# Minibinder substitutions against a barstar domain protein

The target was a barstar (barnase inhibitor) domain-containing protein from Bacteriovoracales.

Target sequence: MRREIELNSNGLDTLDDYLVECGRLFDFPSFYTNNIDELYEFIQTYTDKNLSLYWSNTKDAQNKLGQDFYRLKEVFDLISSQYSEFRFYVNE

Starting binder sequence: SRAREEVYAGFRQILREALRQGLSKDEIRARARAALEEYRPGMPPEEAAEIQREADDYTDRVRQ

Co-folded model of the target and the binder:
């Protein structure tokens, strides 16, 4: 069964906001500390890779996050490169 | 609690090692239980039991 989840940039301002939201969307265990290095590790360890992730409304996210936008995107890009069943889409 | 935070810090380290070294679920569980035993004497029995249940559940959820 394939999951679809949306990371909606509306209402999120800081990298920490995004990491908190990812913990919710991916249903990470409670010992996750909202740390970007942990994001990759927790997706690897706890997430069924048969899913579609939609990162929406990113026009403003890139401006607000600066380089952190690319750090976050790189995590999802890396997972997608390692698991063909993990599909990652960015929508402005 | 501080004890809970310390046990969880140890568990995060175990998971990091599991990714790097390819540890089995059984090895993760054994290391997590050993780490809890280090802190068990200094915590209430109910808290230790709860942490053990959580750690066992999180180990069971590890995808291999």
């Amino acid at each position: 069964m394939r999951r679809e989840i949306e990371l909606n940039s509306n209402g999120l301002d800081t990298l920490d906001d995004y990491l908190v939201e990812c913990g919710r969307l991916f249903d990470f265990p409670s010992f996750y500390t909202n740390n970007i290095d942990e994001l990759y590790e927790f997706i690897q360890t706890y997430t069924d890779k048969n899913l579609s992730l939609y990162w929406s409304n990113t026009k403003d996210a890139q401006n607000k996050l600066g380089q952190d936008f690319y750090r976050l995107k790189e995590v999802f890009d890396l997972i997608s490169s390692q698991y063909s069943e993990f599909r990652f889409y960015v929508n402005e | 609690s501080r004890a809970r935070e310390e046990v969880y810090a140890g568990f995060r380290q175990i998971l990091r090692e599991a990714l790097r070294q390819g540890l089995s679920k059984d090895e993760i569980r054994a290391r997590a239980r050993a780490a809890l035993e280090e802190y068990r004497p200094g915590m209430p029995p109910e808290e230790a039991a709860e942490i053990q249940r959580e750690a066992d559940d999180y180990t069971d959820r590890v995808r291999q």

All structures and binding changes described here were computed predictions, not measurements.

## Phe11Trp and Arg61Ser

In the starting binder, Phe11 on helix 1 lay against target Phe31, while Arg61 on helix 3 touched target Pro29 and Tyr46 and hydrogen-bonded to the backbone of target Asp27. Given Phe11Trp and Arg61Ser, predicted binding fell far below that of the parent, meaning the best design so far. The mutant had no reliable pose, and either substitution could have been responsible.

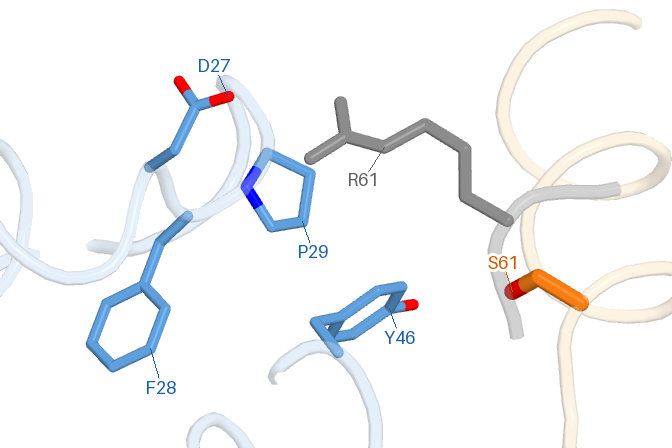
Arg61Ser, with the old side chain in gray, the new one in orange, and target Asp27, Phe28, Pro29 and Tyr46 in blue. These views use one predicted model apiece and draw its polar contacts as dashes; the description keeps to bonds found in a majority of the models.

## Arg61Tyr

Arg61Tyr alone replaced the arginine that reached the target's Asp27 backbone. Predicted association was strongly disfavored relative to the parent. No dependable contacts emerged, but a rigid ring may fit poorly beside target Pro29 and Tyr46.

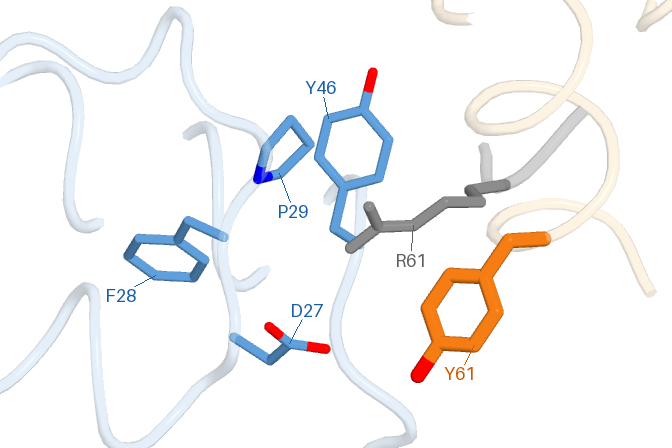
Arg61Tyr overlaid on the parent's pose, near target Asp27, Phe28, Pro29 and Tyr46.

## Arg16Glu and Pro41Gly

Binder Arg16 on helix 1 formed a salt bridge with target Glu41, whereas binder Pro41 sat in a loop without steady target contact. The prediction for Arg16Glu with Pro41Gly was greatly weakened binding. Repulsion between the two glutamates was a plausible cause, although the pose was uncertain and glycine could also have loosened the loop.

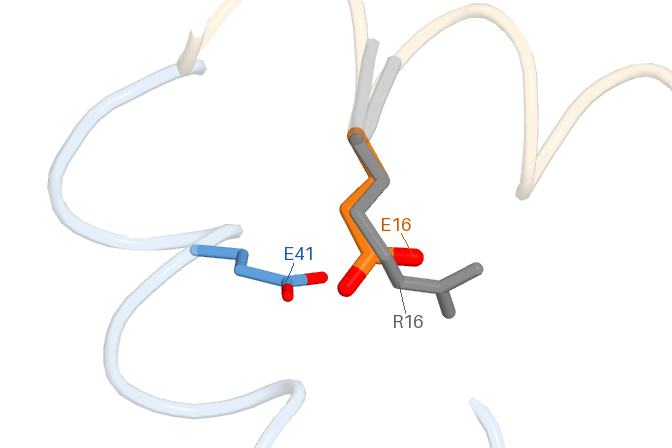
Arg16Glu overlaid on the parent's pose, near target Glu41.

## Tyr58Arg

Binder Tyr58 on helix 3 rested on target Pro29 and Phe31 and hydrogen-bonded to target Ser30, while its backbone bonded to target Tyr46. With Tyr58Arg, the modelled binder held the target far less firmly. Its placement was unresolved, but a flexible, charged side chain probably covered this largely nonpolar patch poorly.

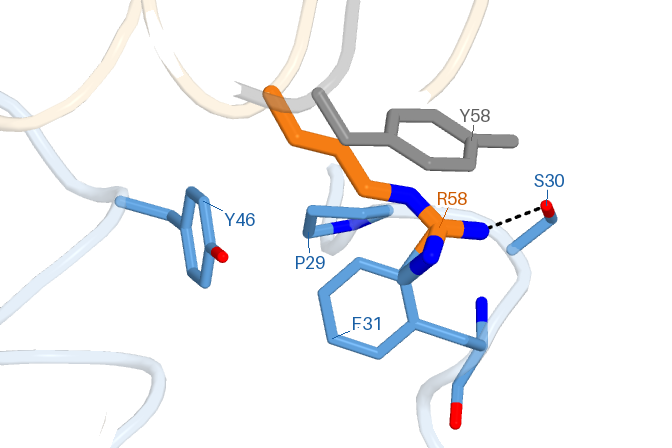
Tyr58Arg beside target Pro29, Ser30, Phe31 and Tyr46.

## Val62Leu

Val62, in the binder's loop after helix 3, touched target Thr45 and Tyr46. Given Val62Leu, binding was expected to diminish. No trustworthy pose resulted. Since both residues are hydrophobic, leucine's extra length or different branching was the likely problem.

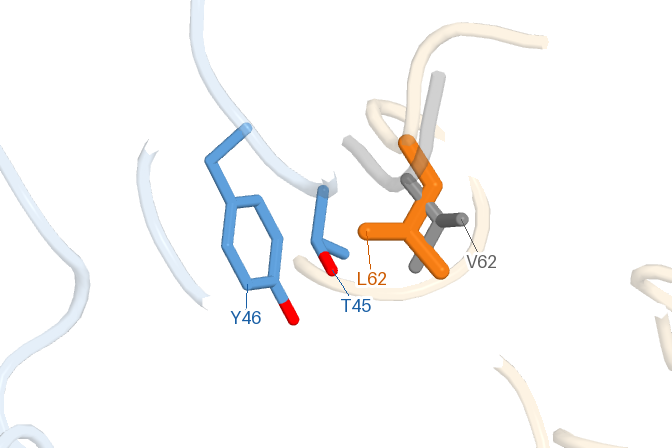
Val62Leu overlaid on the parent's pose, near target Thr45 and Tyr46.

## Phe11Ala, Leu15Tyr and Arg61Ile

Binder Leu15 on helix 1 touched target Phe31 and Tyr46, sharing the first ring with binder Phe11 and the second with binder Arg61. For the mutant carrying Phe11Ala, Leu15Tyr and Arg61Ile, computed association was heavily disfavored. Removing one ring, adding another and losing a hydrogen-bond donor could each have hurt, and there was no settled structure to distinguish them.

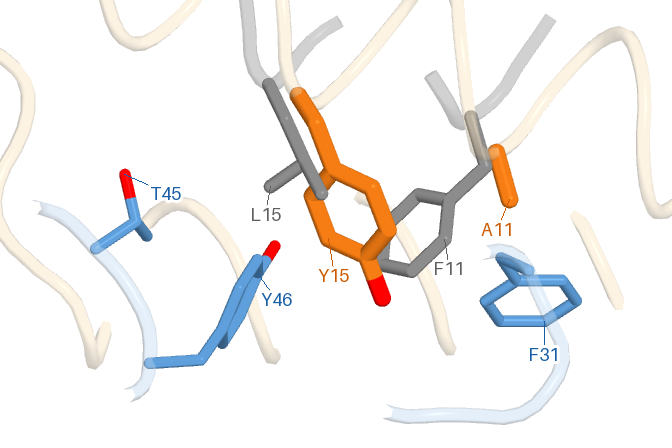
Leu15Tyr and Phe11Ala beside target Phe31, Thr45 and Tyr46.

## Arg61Asn, Val62Ser and Arg63Gln

Binder Arg61, Val62 and Arg63 all touched target Tyr46. Arg63 also contacted target Thr45, Thr47 and Asp48, bonding backbone to backbone with Thr45 and forming a salt bridge with Asp48. Arg61Asn, Val62Ser and Arg63Gln together were predicted to weaken binding severely. The new contacts could not be assigned, but stripping nonpolar surface from around target Tyr46 may have contributed.

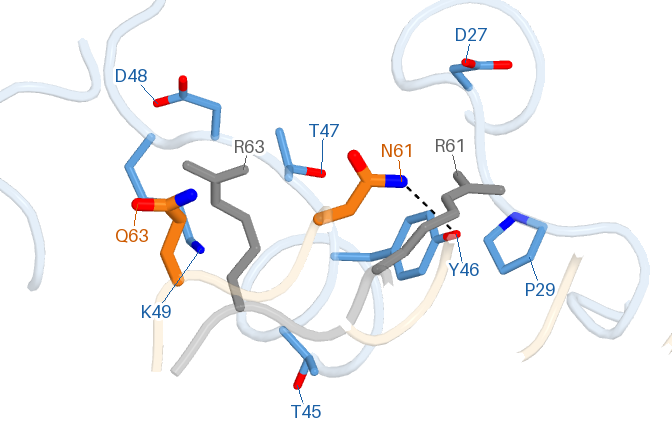
Arg63Gln and Arg61Asn beside target Asp27, Pro29 and Thr45 through Lys49.

## Arg16Pro

Arg16Pro replaced the binder's salt-bridge partner for target Glu41. With it, the binder was predicted to hold the target much less firmly, and no clear pose formed. Proline lacks both the charge and a backbone amide hydrogen, so it probably disturbed helix 1 as well as removing the ion pair.

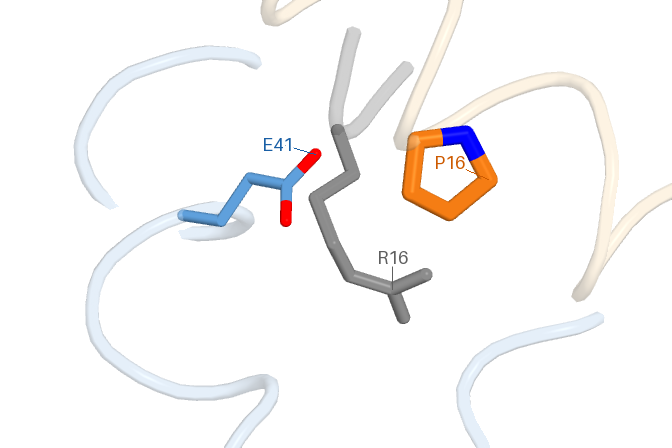
Arg16Pro beside target Glu41.

## Tyr58Thr

Tyr58Thr removed the binder ring that covered target Pro29 and Phe31. Given this substitution, expected binding dropped sharply. The mutant could not be placed with confidence. Lost packing with nothing to compensate, or threonine's modest helix propensity, might explain the result.

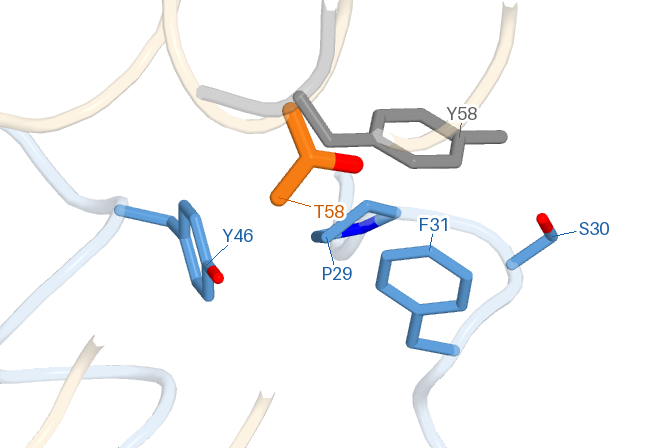
Tyr58Thr beside target Pro29, Ser30, Phe31 and Tyr46.

## Tyr8Ile

Binder Tyr8 on helix 1 leaned against target Phe31. For the Tyr8Ile mutant, modelled association was far less favorable than for the parent. The geometry was uncertain, but the shorter, branched isoleucine may have been unable to reproduce the contact between rings.

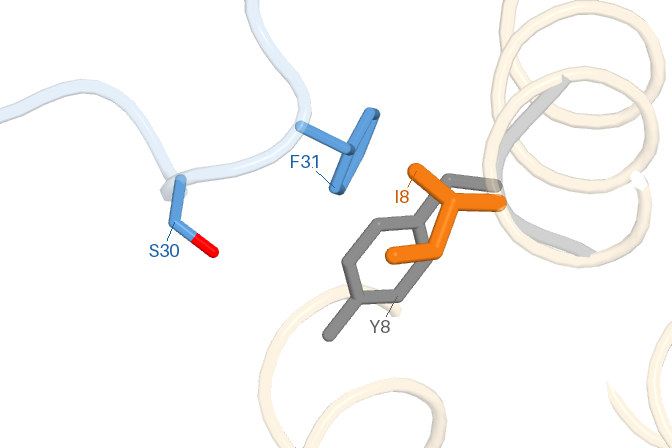
Tyr8Ile overlaid on the parent's pose, near target Ser30 and Phe31.

## Phe11Tyr, Tyr58Trp and Arg63Ser

Binder Phe11 and Tyr58 both met target Phe31, and binder Arg63 lay along target Thr45 through Asp48. The prediction for Phe11Tyr, Tyr58Trp and Arg63Ser was weaker binding, so the starting design remained the parent.

Both new rings kept the old packing, but Trp58 lacked the hydrogen bonds to target Ser30. Ser63 retained only the backbone bond to target Thr45, losing the packing and salt bridge. Losses at either position could have accounted for the decline.

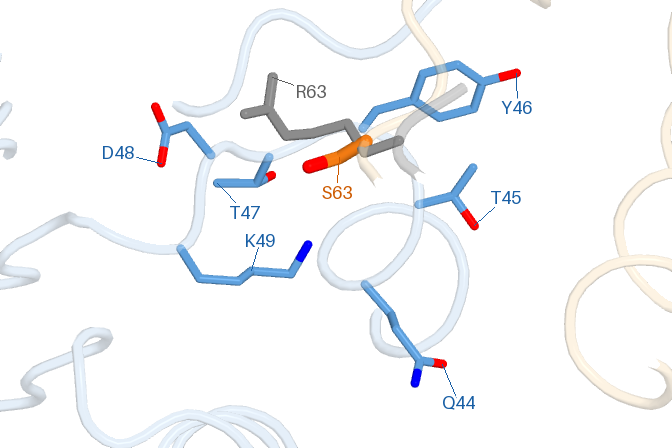
Arg63Ser beside target Gln44 through Lys49.

## Leu19Arg and Arg61Gln

Binder Leu19 on helix 1 touched target Glu41 and Gln44, while binder Arg61 spanned target Asp27, Pro29 and Tyr46. With Leu19Arg and Arg61Gln, the modelled binder held the target more firmly, and this mutant became the parent.

Arg19 lay against target Gln44 and hydrogen-bonded to its backbone, and Gln61 kept only the Tyr46 contact. Binder Arg12 shifted its packing from target Thr33 to Glu38 and Phe42. The new bond or this shift may have helped, but neither substitution was tested alone.

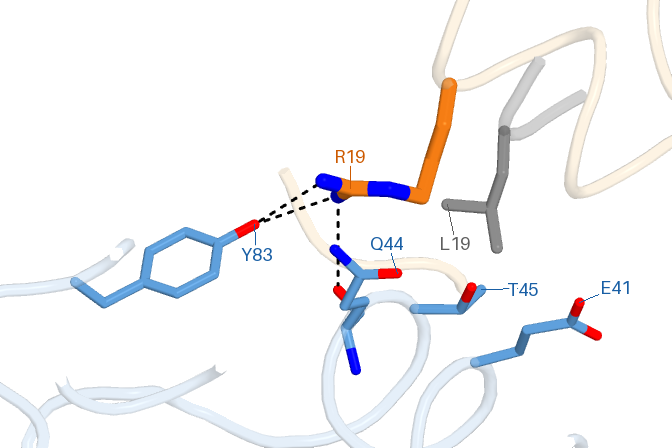
Leu19Arg beside target Glu41, Gln44, Thr45 and Tyr83.

## Leu15Met and Arg63Tyr

In the new parent, Leu15 touched target Phe31 and Tyr46, and Arg63 touched target Tyr46 and Asp48 while keeping its backbone bond to Thr45. Given Leu15Met and Arg63Tyr, expected binding was greatly diminished. No reliable pose showed whether methionine's flexibility or tyrosine's bulk was at fault, and neither was kept.

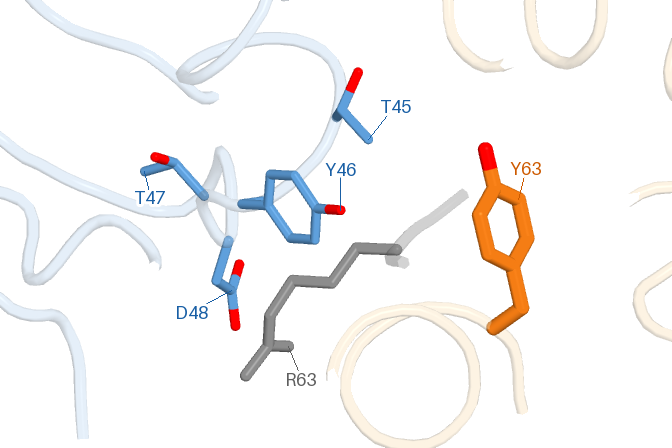
Arg63Tyr overlaid on the parent's pose, near target Thr45 through Asp48.

## Arg63Lys

Arg63Lys preserved the positive charge of the binder residue lying against target Tyr46 and Asp48. Predicted association was favored over the parent, and the substitution was carried forward. Lys63 kept the backbone bond to target Thr45 and rested on Tyr46 and Thr47. Its slimmer tip may have suited this target loop better, although the contacts did not clearly explain the gain.

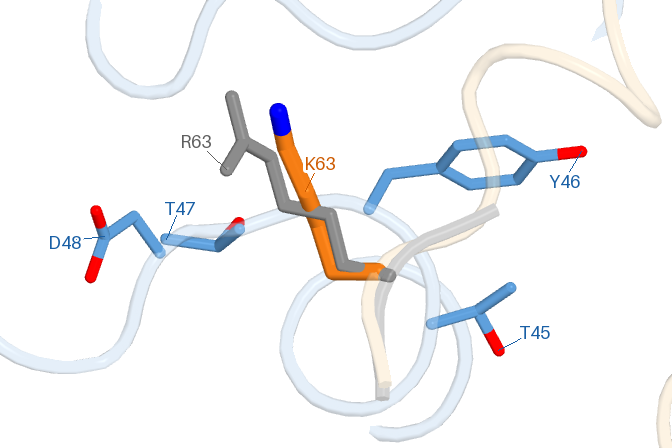
Arg63Lys beside target Thr45 through Asp48.

## Arg16Lys

Binder Arg16 still formed its salt bridge with target Glu41. The prediction for Arg16Lys was improved binding, making this mutant the parent. Lys16 lay against Glu41, and binder Arg19 took over the salt bridge. Lysine may have made room for its neighbor while keeping a positive charge near the acid, which neither glutamate nor proline could supply.

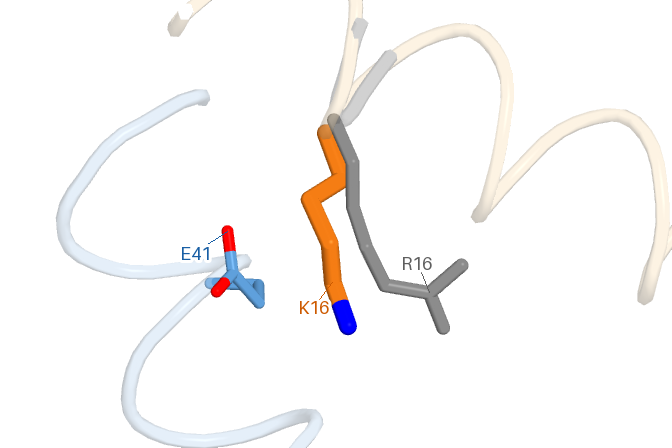
Arg16Lys beside target Glu41.

## Leu15Gln, Arg19Leu and Tyr58Ala

Binder Leu15 touched target Phe31 and Tyr46, binder Arg19 engaged target Glu41 and Gln44, and binder Tyr58 covered target Pro29 and Phe31 with hydrogen bonds to Ser30 and Tyr46. With Leu15Gln, Arg19Leu and Tyr58Ala, the binder was predicted to hold the target more firmly, and all three were kept.

Gln15 contacted target Phe42, Thr45 and Tyr46 and hydrogen-bonded to Thr45. The restored Leu19 lay on target Glu41 and Gln44, and binder Lys16 took up the Glu41 salt bridge. Ala58 lost the hydrogen bonds but still touched target Pro29 and Phe31. Binder Tyr8 now bonded to target Ser30, and binder Arg12 moved its packing back to target Thr33.

These new bonds, along with alanine's preference for helices, may explain why losing Tyr58 was tolerated here but not with arginine or threonine. No single substitution could be credited.

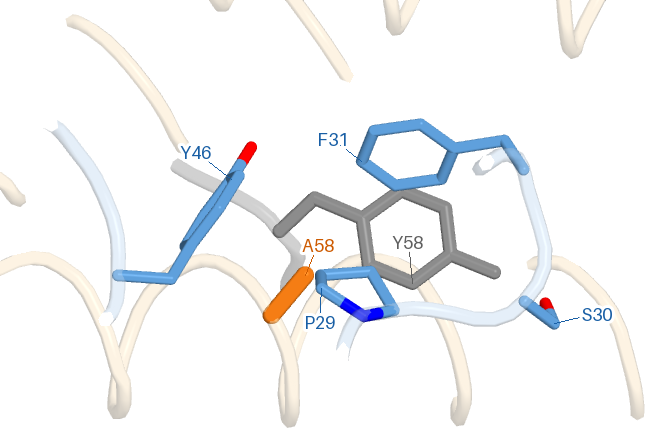
Tyr58Ala beside target Pro29, Ser30, Phe31 and Tyr46.

## Phe11Ile

Binder Phe11 still rested against target Phe31. Given Phe11Ile, expected binding fell far below the parent's, and phenylalanine was retained. The mutant had no dependable pose, but hydrophobicity alone seemed insufficient. A six-membered ring may fit best, since of the mutants at this position only the one carrying tyrosine kept a defined pose.

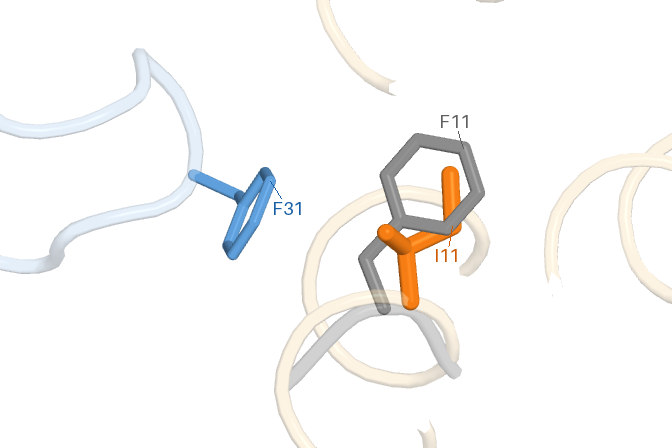
Phe11Ile overlaid on the parent's pose, near target Phe31.

## The final design and the target's preferences

The best design carried Leu15Gln, Arg16Lys, Tyr58Ala, Arg61Gln and Arg63Lys. Its predicted binding was far better than that of the starting binder, and its interface was modelled with confidence.

Final binder sequence: SRAREEVYAGFRQIQKEALRQGLSKDEIRARARAALEEYRPGMPPEEAAEIQREADDATDQVKQ

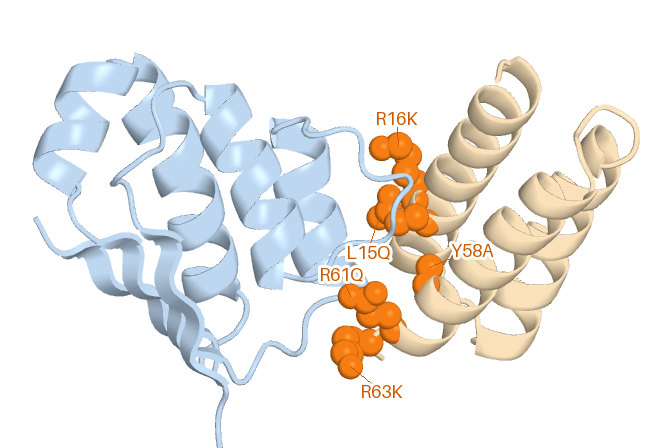
The final complex, with the target in pale blue, the binder in pale orange and side chains that differ from the start as orange spheres.

The predictions favored surrounding target Phe31 with binder Tyr8, Phe11, Arg12 and residue 58. Arg12 also bonded to the Phe31 backbone and paired with target Glu38, although it was never varied. Alanine sufficed at binder position 58 in the final context, where binder Tyr8 and Glu54 supplied hydrogen bonds to target Ser30.

Along the target helix from Glu41 to Tyr46, the favored binder offered a hydrogen-bonding glutamine at position 15, a positive lysine at 16 and a leucine for packing at 19. Near its C-terminus, Gln61 reached the target's Asp27 backbone, compact Val62 met target Thr45 and Tyr46, and Lys63 lay along target Tyr46 through Asp48 while its backbone bonded to Thr45.

In the binder, single substitutions argued against isoleucine at 8 or 11, proline at 16, arginine or threonine at 58, tyrosine at 61 and leucine at 62. Glutamate at 16 and serine or tyrosine at 63 were disfavored only in combinations. Likewise, the predictions favored Gln15, Ala58 and Gln61 only alongside other substitutions, so these are best kept in their final context.